Student: A leucine in a loop, surrounded by acidic residues, marks this site on a bacterial DUF4844 domain-containing protein. The target sequence is: MPTYAENLNAIKNAYPFAAWRASYHDGLEQYTQENCDAAQHIFDTLITDLIAGGEQASEKQKVALFQKAIEATNELPEDMIETGEREQLCELTNTITLACGLQPEKYSDGEGLASEWREW

The starting binder is a 119-residue nanobody: QVQLQESGGGLVQAGGSLRLSCAASGYTFSINRMGWYRQAPGKEREFVAAISRRGFANYADSVKGRFTISRDNAKNTVYLQMNSLKPEDTAVYYCAAFEWVGGELVKYWGQGTQVTVSS

Folding the sequences together gives this model.
């Protein structure tokens, strides 16, 4: 059975950020290296913090880590997150939520934790 | 499937103006950006302008200040206002739409509309 840390780290394989970066040359200029690195760093930090807090951390402790991450995404450039990016980041957030032992359906009328604090 | 229909191309004298339109049908809400590319004979297709659903626009350096892209979300239509046209703008202009499907960027193309700028 994969460990808690292994399950969380494996989610990095489903990150959208490399595909965003590759699309820069199609005229999608919001996907600069700086912007994609900033977005990835936010979710890398979330995964690291969840691992450090451990599988047995309380729901409140885990939710606080998601709040920190989502509030950091609100500082990304305004033109970076539109419908497609919103859908990808909400799905990523829900995948991490499940992997840390929480149920996304319990939050924001079933939309998941990103919708608690996202401004995008 | 998303389908794109361009209109508004034609023949114009240098210094003149044209307005291109592109209507999308078969639409989903996941379309990220719509825009315009052009291809002159013997050249590769090149980026001209794109606009996001929220109205953020970007332009190729060669058209900045002369071309303006806009959109009408209610009609799923984008427009390209081309002013101060030059013979170098002569090309087939293609509408494009982009959406994220399963982590891949899917590109849809229109059939193209000819723009010819006479000297």
């Amino acid at each position: 059975m994969p460990t808690y840390a292994e399950n969380l780290n494996a989610i990095k394989n489903a990150y959208p950020f490399a595909a965003w970066r590759a699309s820069y040359h199609d005229g999608l200029e919001q996907y600069t290296q700086e912007n994609c690195d900033a977005a990835q760093h936010i979710f890398d930090t979330l995964i690291t913090d969840l691992i450090a807090g451990g599988e047995q951390a309380s729901e409140k402790q885990k939710v606080a880590l998601f709040q920190k991450a989502i509030e950091a995404t609100n500082e990304l450039p305004e033109d970076m997150i539109e419908t497609g990016e919103r859908e990808q980041l909400c799905e990523l957030t829900n995948t991490i939520t499940l992997a840390c032992g929480l149920q996304p359906e319990k939050y924001s009328d079933g939309e998941g934790l990103a919708s608690e604090w996202r401004e995008w | 499937q998303v389908q794109l229909q361009e209109s508004g191309g034609g023949l114009v004298q240098a210094g003149g103006s044209l307005r291109l339109s592109c209507a999308a049908s078969g639409y989903t809400f996941s379309i990220n950006r719509m825009g315009w590319y052009r291809q002159a004979p013997g050249k590769e297709r090149e980026f001209v302008a794109a606009i996001s659903r929220r109205g953020f626009a970007n332009y190729a350096d060669s058209v900045k200040g002369r071309f303006t892209i806009s959109r009408d979300n209610a009609k799923n239509t984008v427009y390209l206002q081309m002013n101060s046209l030059k013979p170098e703008d002569t090309a087939v202009y293609y509408c494009a739409a982009f959406e994220w499907v399963g982590g891949e960027l899917v590109k849809y193309w229109g059939q193209g509309t000819q723009v010819t700028v006479s000297s």

How do they meet?

Tutor: That leucine is target Leu28, and binder Arg33, Phe98 and Leu105 gather around it. Of the nanobody's binding loops, CDR2 faces the target's acidic stretch from Glu78 to Glu82, CDR1 reaches Glu85, and CDR3 meets the helices carrying Trp20 and Gln88. Numbering is sequential along each chain, not an antibody scheme. The structures and the binding verdicts drawn from them are all computed, not measured.

Student: Is the W100Q variant a stronger binder?

Tutor: No, it's predicted to be far weaker. Trp100 in CDR3 lies against target Ala19, Trp20, Ser23, Gly84 and Gln88 and hydrogen-bonds to Tyr31. With glutamine, the nanobody cannot be placed reliably, which suggests the broad ring is an anchor.

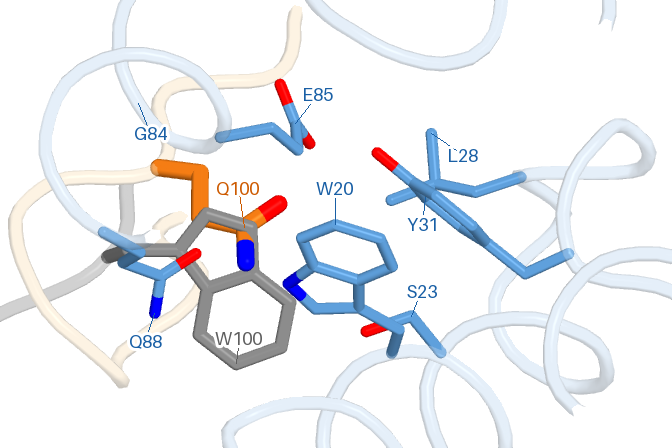
W100Q near target Trp20, Tyr31 and Gln88, with the old side chain gray, the new one orange and target residues blue. Only one of the repeated predictions is pictured each time, with dashes for its possible hydrogen bonds; the text follows the consensus of the predictions, so the two can differ.

Student: Does L105H help or hurt?

Tutor: It hurts predicted binding badly. Leu105 in CDR3 rests on target Leu28, whereas the histidine variant has no dependable binding position. A polar ring is probably a poor partner for that greasy side chain.

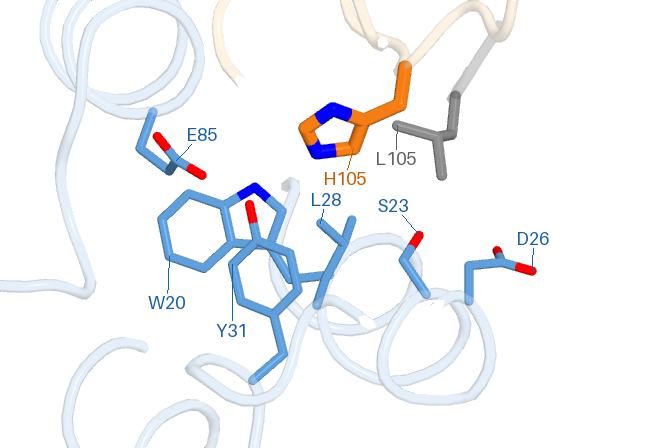
L105H laid onto the earlier design's pose, near target Ser23, Asp26 and Leu28.

Student: Is binding lost with R33Y?

Tutor: No, a large gain is predicted, making this the best design so far. Arg33 in CDR1 touches target Leu28 and hydrogen-bonds to Gln30 and the Asp79 backbone. Tyrosine gives up Asp79, keeps the other partners and adds hydrogen bonds to Tyr31 and Glu85. Binder Trp100 also switches its bond from Tyr31 to Glu85. A rigid ring with a hydroxyl seems to suit this partly greasy, partly polar spot.

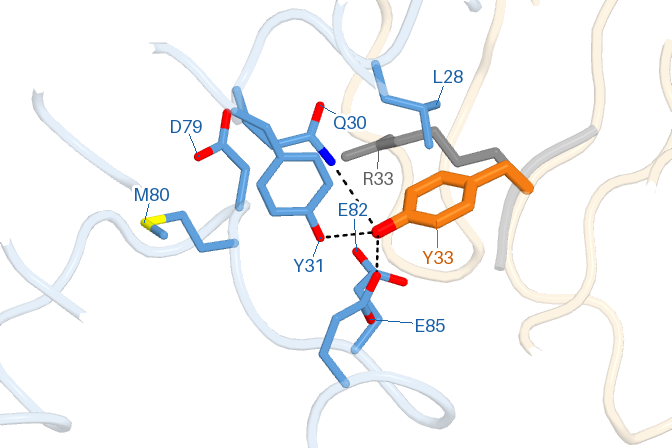
R33Y among target Leu28, Gln30, Tyr31, Asp79 and Glu85.

Student: With Tyr33 carried forward, what does F98R do to affinity for the target?

Tutor: It sharply reduces predicted affinity. Phe98 in CDR3 now only grazes target Asp26. Arginine bonds to that residue's backbone and touches Leu28, but binder Trp100 loses contact with target Ser23, and binder Leu105 with Asp26. A long, charged side chain may disturb the neighbouring packing by more than its new bond repays.

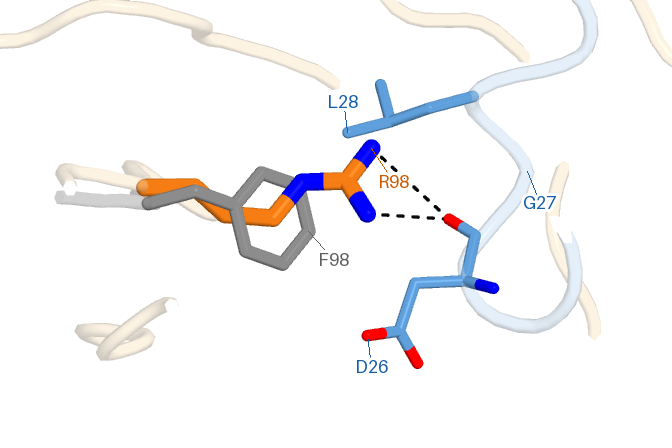
F98R beside target Asp26, Gly27 and Leu28.

Student: Is the R54K variant a stronger binder?

Tutor: No, it's expected to bind about as well, so arginine stays. Lysine at this CDR2 position keeps the contacts with target Glu82 but drops the salt bridge and backbone hydrogen bond to Glu78. Either those matter little, or a new bond from binder Gly102 to target Gln88 compensates.

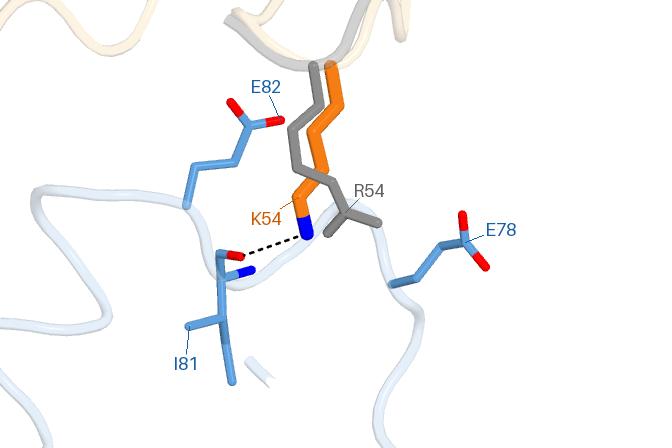
R54K beside target Glu78, Ile81 and Glu82.

Student: Does F56R help or hurt?

Tutor: It hurts in the prediction. Phe56 in CDR2 lies across target Glu78 and Asp79. Arginine pairs with neither acid and touches Gln30 instead, while binder Arg54 loses its salt bridge to Glu78. Even acidic residues offer carbon surface, and a flat ring may make better use of it.

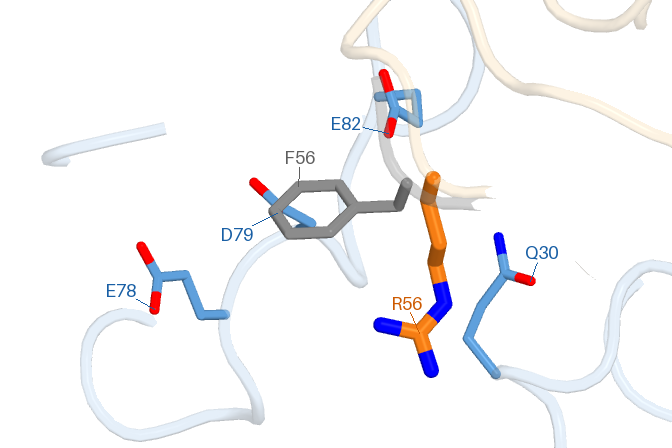
F56R near target Gln30, Glu78 and Asp79.

Student: Is binding lost with Y33W?

Tutor: Yes, modelled binding declines. Tryptophan still touches target Leu28 and Gln30, but tyrosine's hydrogen bonds to Gln30, Tyr31 and Glu85 disappear. An aromatic ring alone is apparently not enough, which points to the hydroxyl, though the added bulk could also matter.

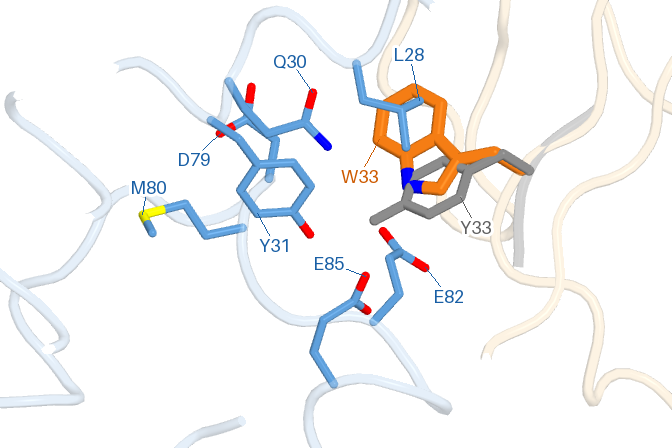
Y33W among target Leu28, Gln30, Tyr31 and Glu85.

Student: What does F98L do to affinity?

Tutor: It raises predicted affinity, so Leu98 joins Tyr33 in the best design so far. Both side chains merely brush target Asp26. Elsewhere, binder Asn32 gains a bond to the target's Gly84 backbone, and binder Lys107 loses some packing against Asp26. These contacts don't clearly explain the gain; a smaller nonpolar residue may let CDR3 settle better.

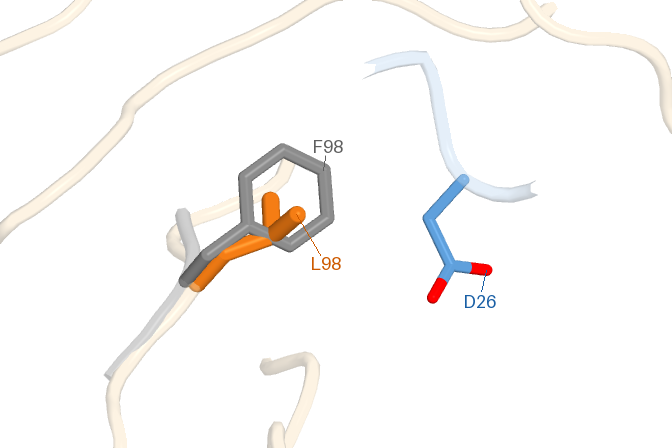
F98L next to target Asp26.

Student: Is the R53Y variant a stronger binder?

Tutor: No, predicted binding is about the same, and the mutation is set aside. Arg53 in CDR2 only skims target Glu82 and Thr83, and tyrosine only skims Glu82. With so little contact, there is probably little to gain or lose.

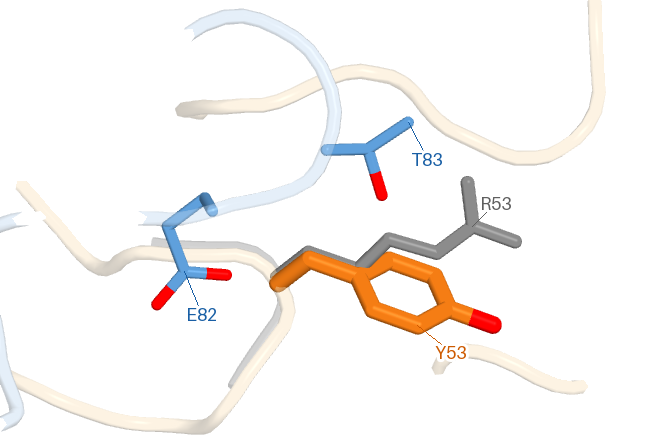
R53Y near target Glu82 and Thr83.

Student: Does N32H help or hurt?

Tutor: Neither, by the prediction, so asparagine stays. Asn32 in CDR1 hydrogen-bonds to target Glu85 and the Gly84 backbone, while histidine simply leans on Gly84. A new bond from the backbone of binder Arg53 to target Glu82 may offset the loss.

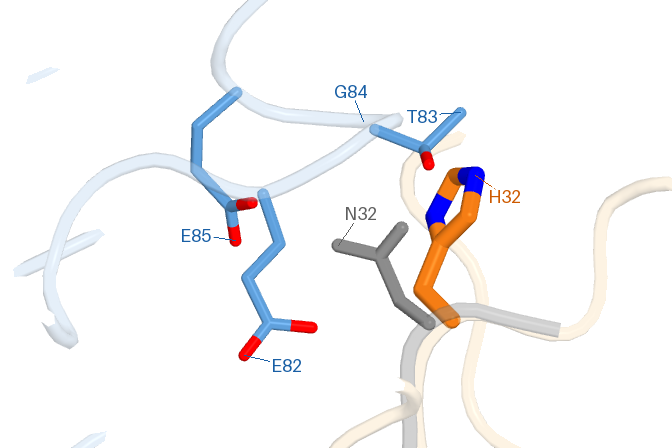
N32H beside target Glu82, Gly84 and Glu85.

Student: Is binding lost with F56L?

Tutor: Yes, computed binding declines. Leucine keeps target Asp79 and reaches Gln30 but leaves Glu78, and binder Asn32 loses its hydrogen bonds. Since arginine also leaves Glu78, the ring's shape and reach seem to count for more than greasiness alone.

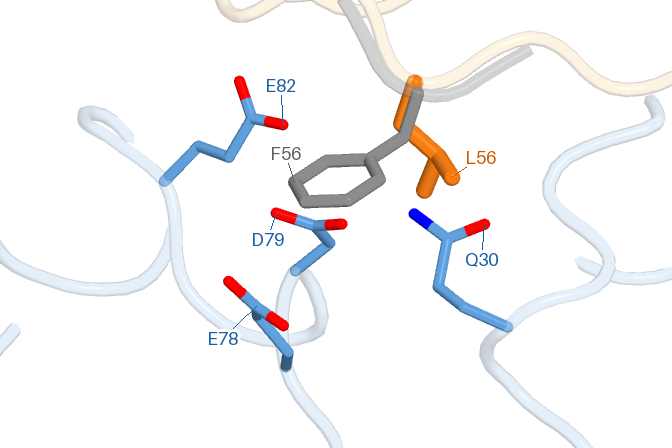
F56L near target Gln30, Glu78 and Asp79.

Student: In basic terms, what does N32D do to affinity?

Tutor: It raises predicted affinity, and Asp32 enters the best design so far. Aspartate loses asparagine's bond to target Glu85, but nestles against Glu82 and Thr83 and bonds to the Thr83 backbone as well as Gly84's. Those two residues begin a helix, where free backbone NH groups often welcome a negative charge. That may outweigh repulsion from nearby Glu82 and Glu85.

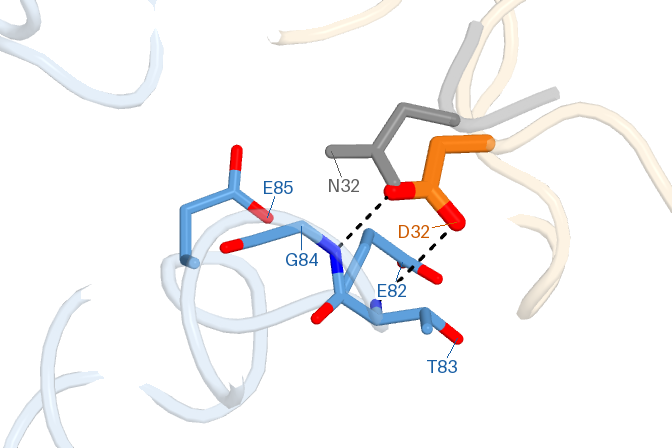
N32D beside target Glu82, Thr83, Gly84 and Glu85.

Student: Is the G103W variant a stronger binder?

Tutor: No, it's modelled to bind about as well, so glycine stays. Gly103 in CDR3 hardly reaches target Ala19 and Gln88. Tryptophan spreads over Ala14, Tyr15, Pro16 and Gln88 and bonds to the Ala14 and Tyr15 backbones. Extra contact here apparently brings no net benefit.

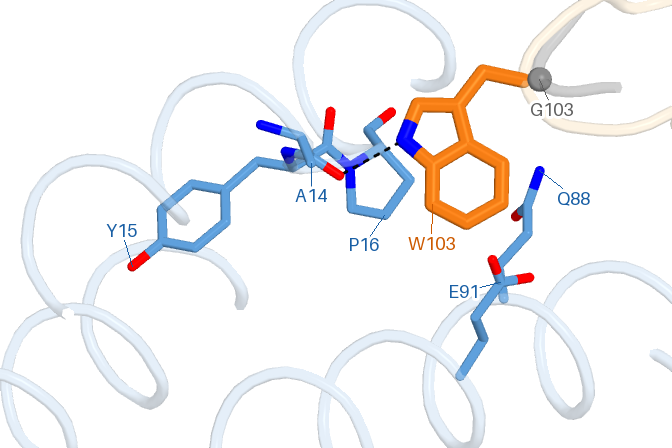
G103W near target Ala14, Tyr15, Pro16 and Gln88.

Student: Does Y33R help or hurt?

Tutor: It hurts predicted binding. The restored arginine keeps target Leu28, Glu82 and the bond to Tyr31, and even forms a salt bridge with Glu85. But the Gln30 bond goes, and binder Asn58 loses its hold on target Gly27 and Glu29. Tyrosine's fit seems worth more than a complementary charge.

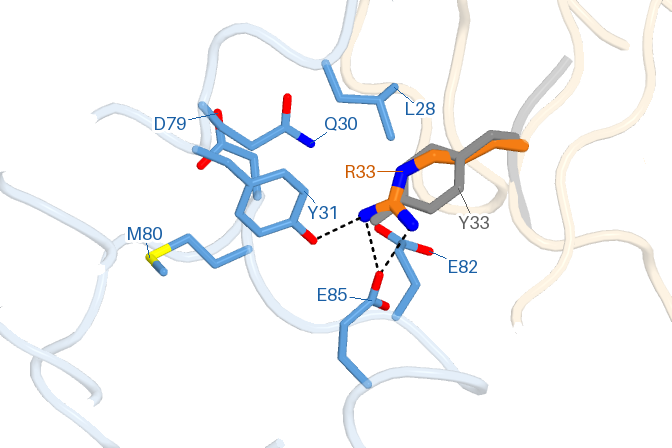
Y33R among target Leu28, Gln30, Tyr31, Glu82 and Glu85.

Student: Is binding lost with D32T?

Tutor: Yes, it's predicted to decline. Threonine removes the like-charge crowding and still touches target Glu82, but lacks the bonds to the Thr83 and Gly84 backbones. Binder Arg53 also loses a bond to Thr83. This supports the idea that aspartate suits the start of that helix.

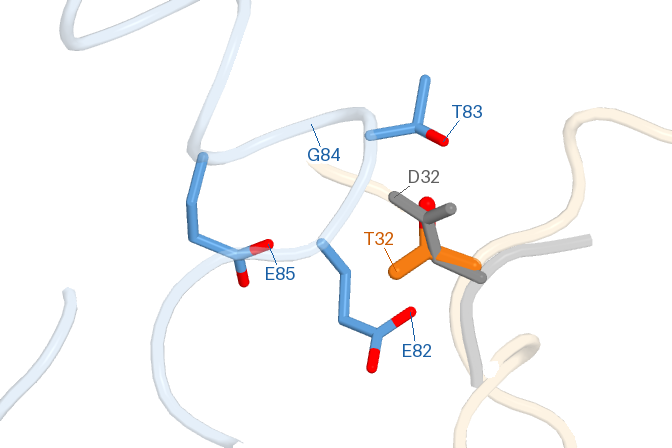
D32T beside target Glu82, Thr83 and Gly84.

Student: What does W100Y do to affinity?

Tutor: It reduces expected affinity. Tyrosine still meets target Trp20, Glu85 and Gln88 and bonds to the Ala19 backbone, but gives up packing against Ala19, Ser23 and Gly84, along with the Glu85 hydrogen bond. The smaller ring probably spans the two helices less fully.

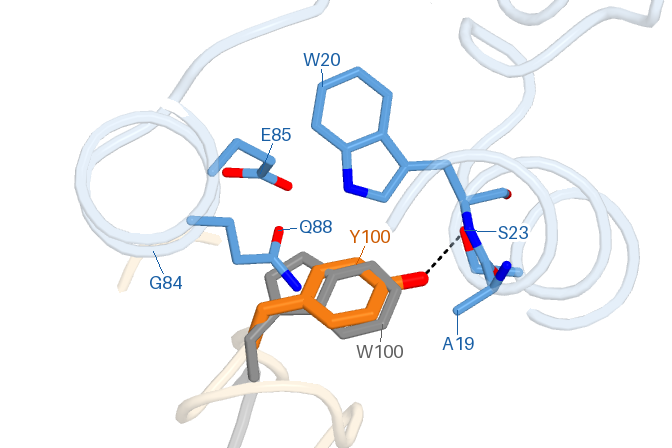
W100Y among target Ala19, Trp20, Ser23, Gly84, Glu85 and Gln88.

Student: Which design comes out best overall?

Tutor: The one carrying N32D, R33Y and F98L. It is predicted to bind far better than the start, with a confidently modelled interface. Its sequence is: QVQLQESGGGLVQAGGSLRLSCAASGYTFSIDYMGWYRQAPGKEREFVAAISRRGFANYADSVKGRFTISRDNAKNTVYLQMNSLKPEDTAVYYCAALEWVGGELVKYWGQGTQVTVSS

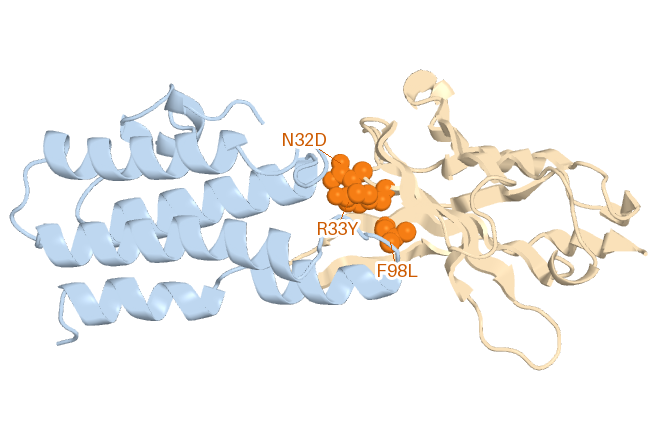
The final complex, with the target pale blue, the binder pale orange and the side chains changed by N32D, R33Y and F98L as orange spheres.

Student: So what does this target want from a binder?

Tutor: The predictions favor particular rings in particular places: Trp100 spanning the target's helices, Tyr33 against target Leu28 while bonding to Gln30, Tyr31 and Glu85, and Phe56 across target Glu78 and Asp79. They also favor nonpolar Leu105 beside target Leu28, a compact leucine at binder position 98, and Asp32 facing the target backbone at Thr83 and Gly84. Binder positions 53, 54 and 103 each tolerate the one replacement tried.

They disfavor polar replacements for Trp100 or Leu105, a smaller side chain at 56 or 100, and tryptophan at 33. And although the site is acidic, simply adding positive charge is not rewarded: arginine at binder position 33, 56 or 98 is predicted to bind worse than a well-fitting neutral side chain.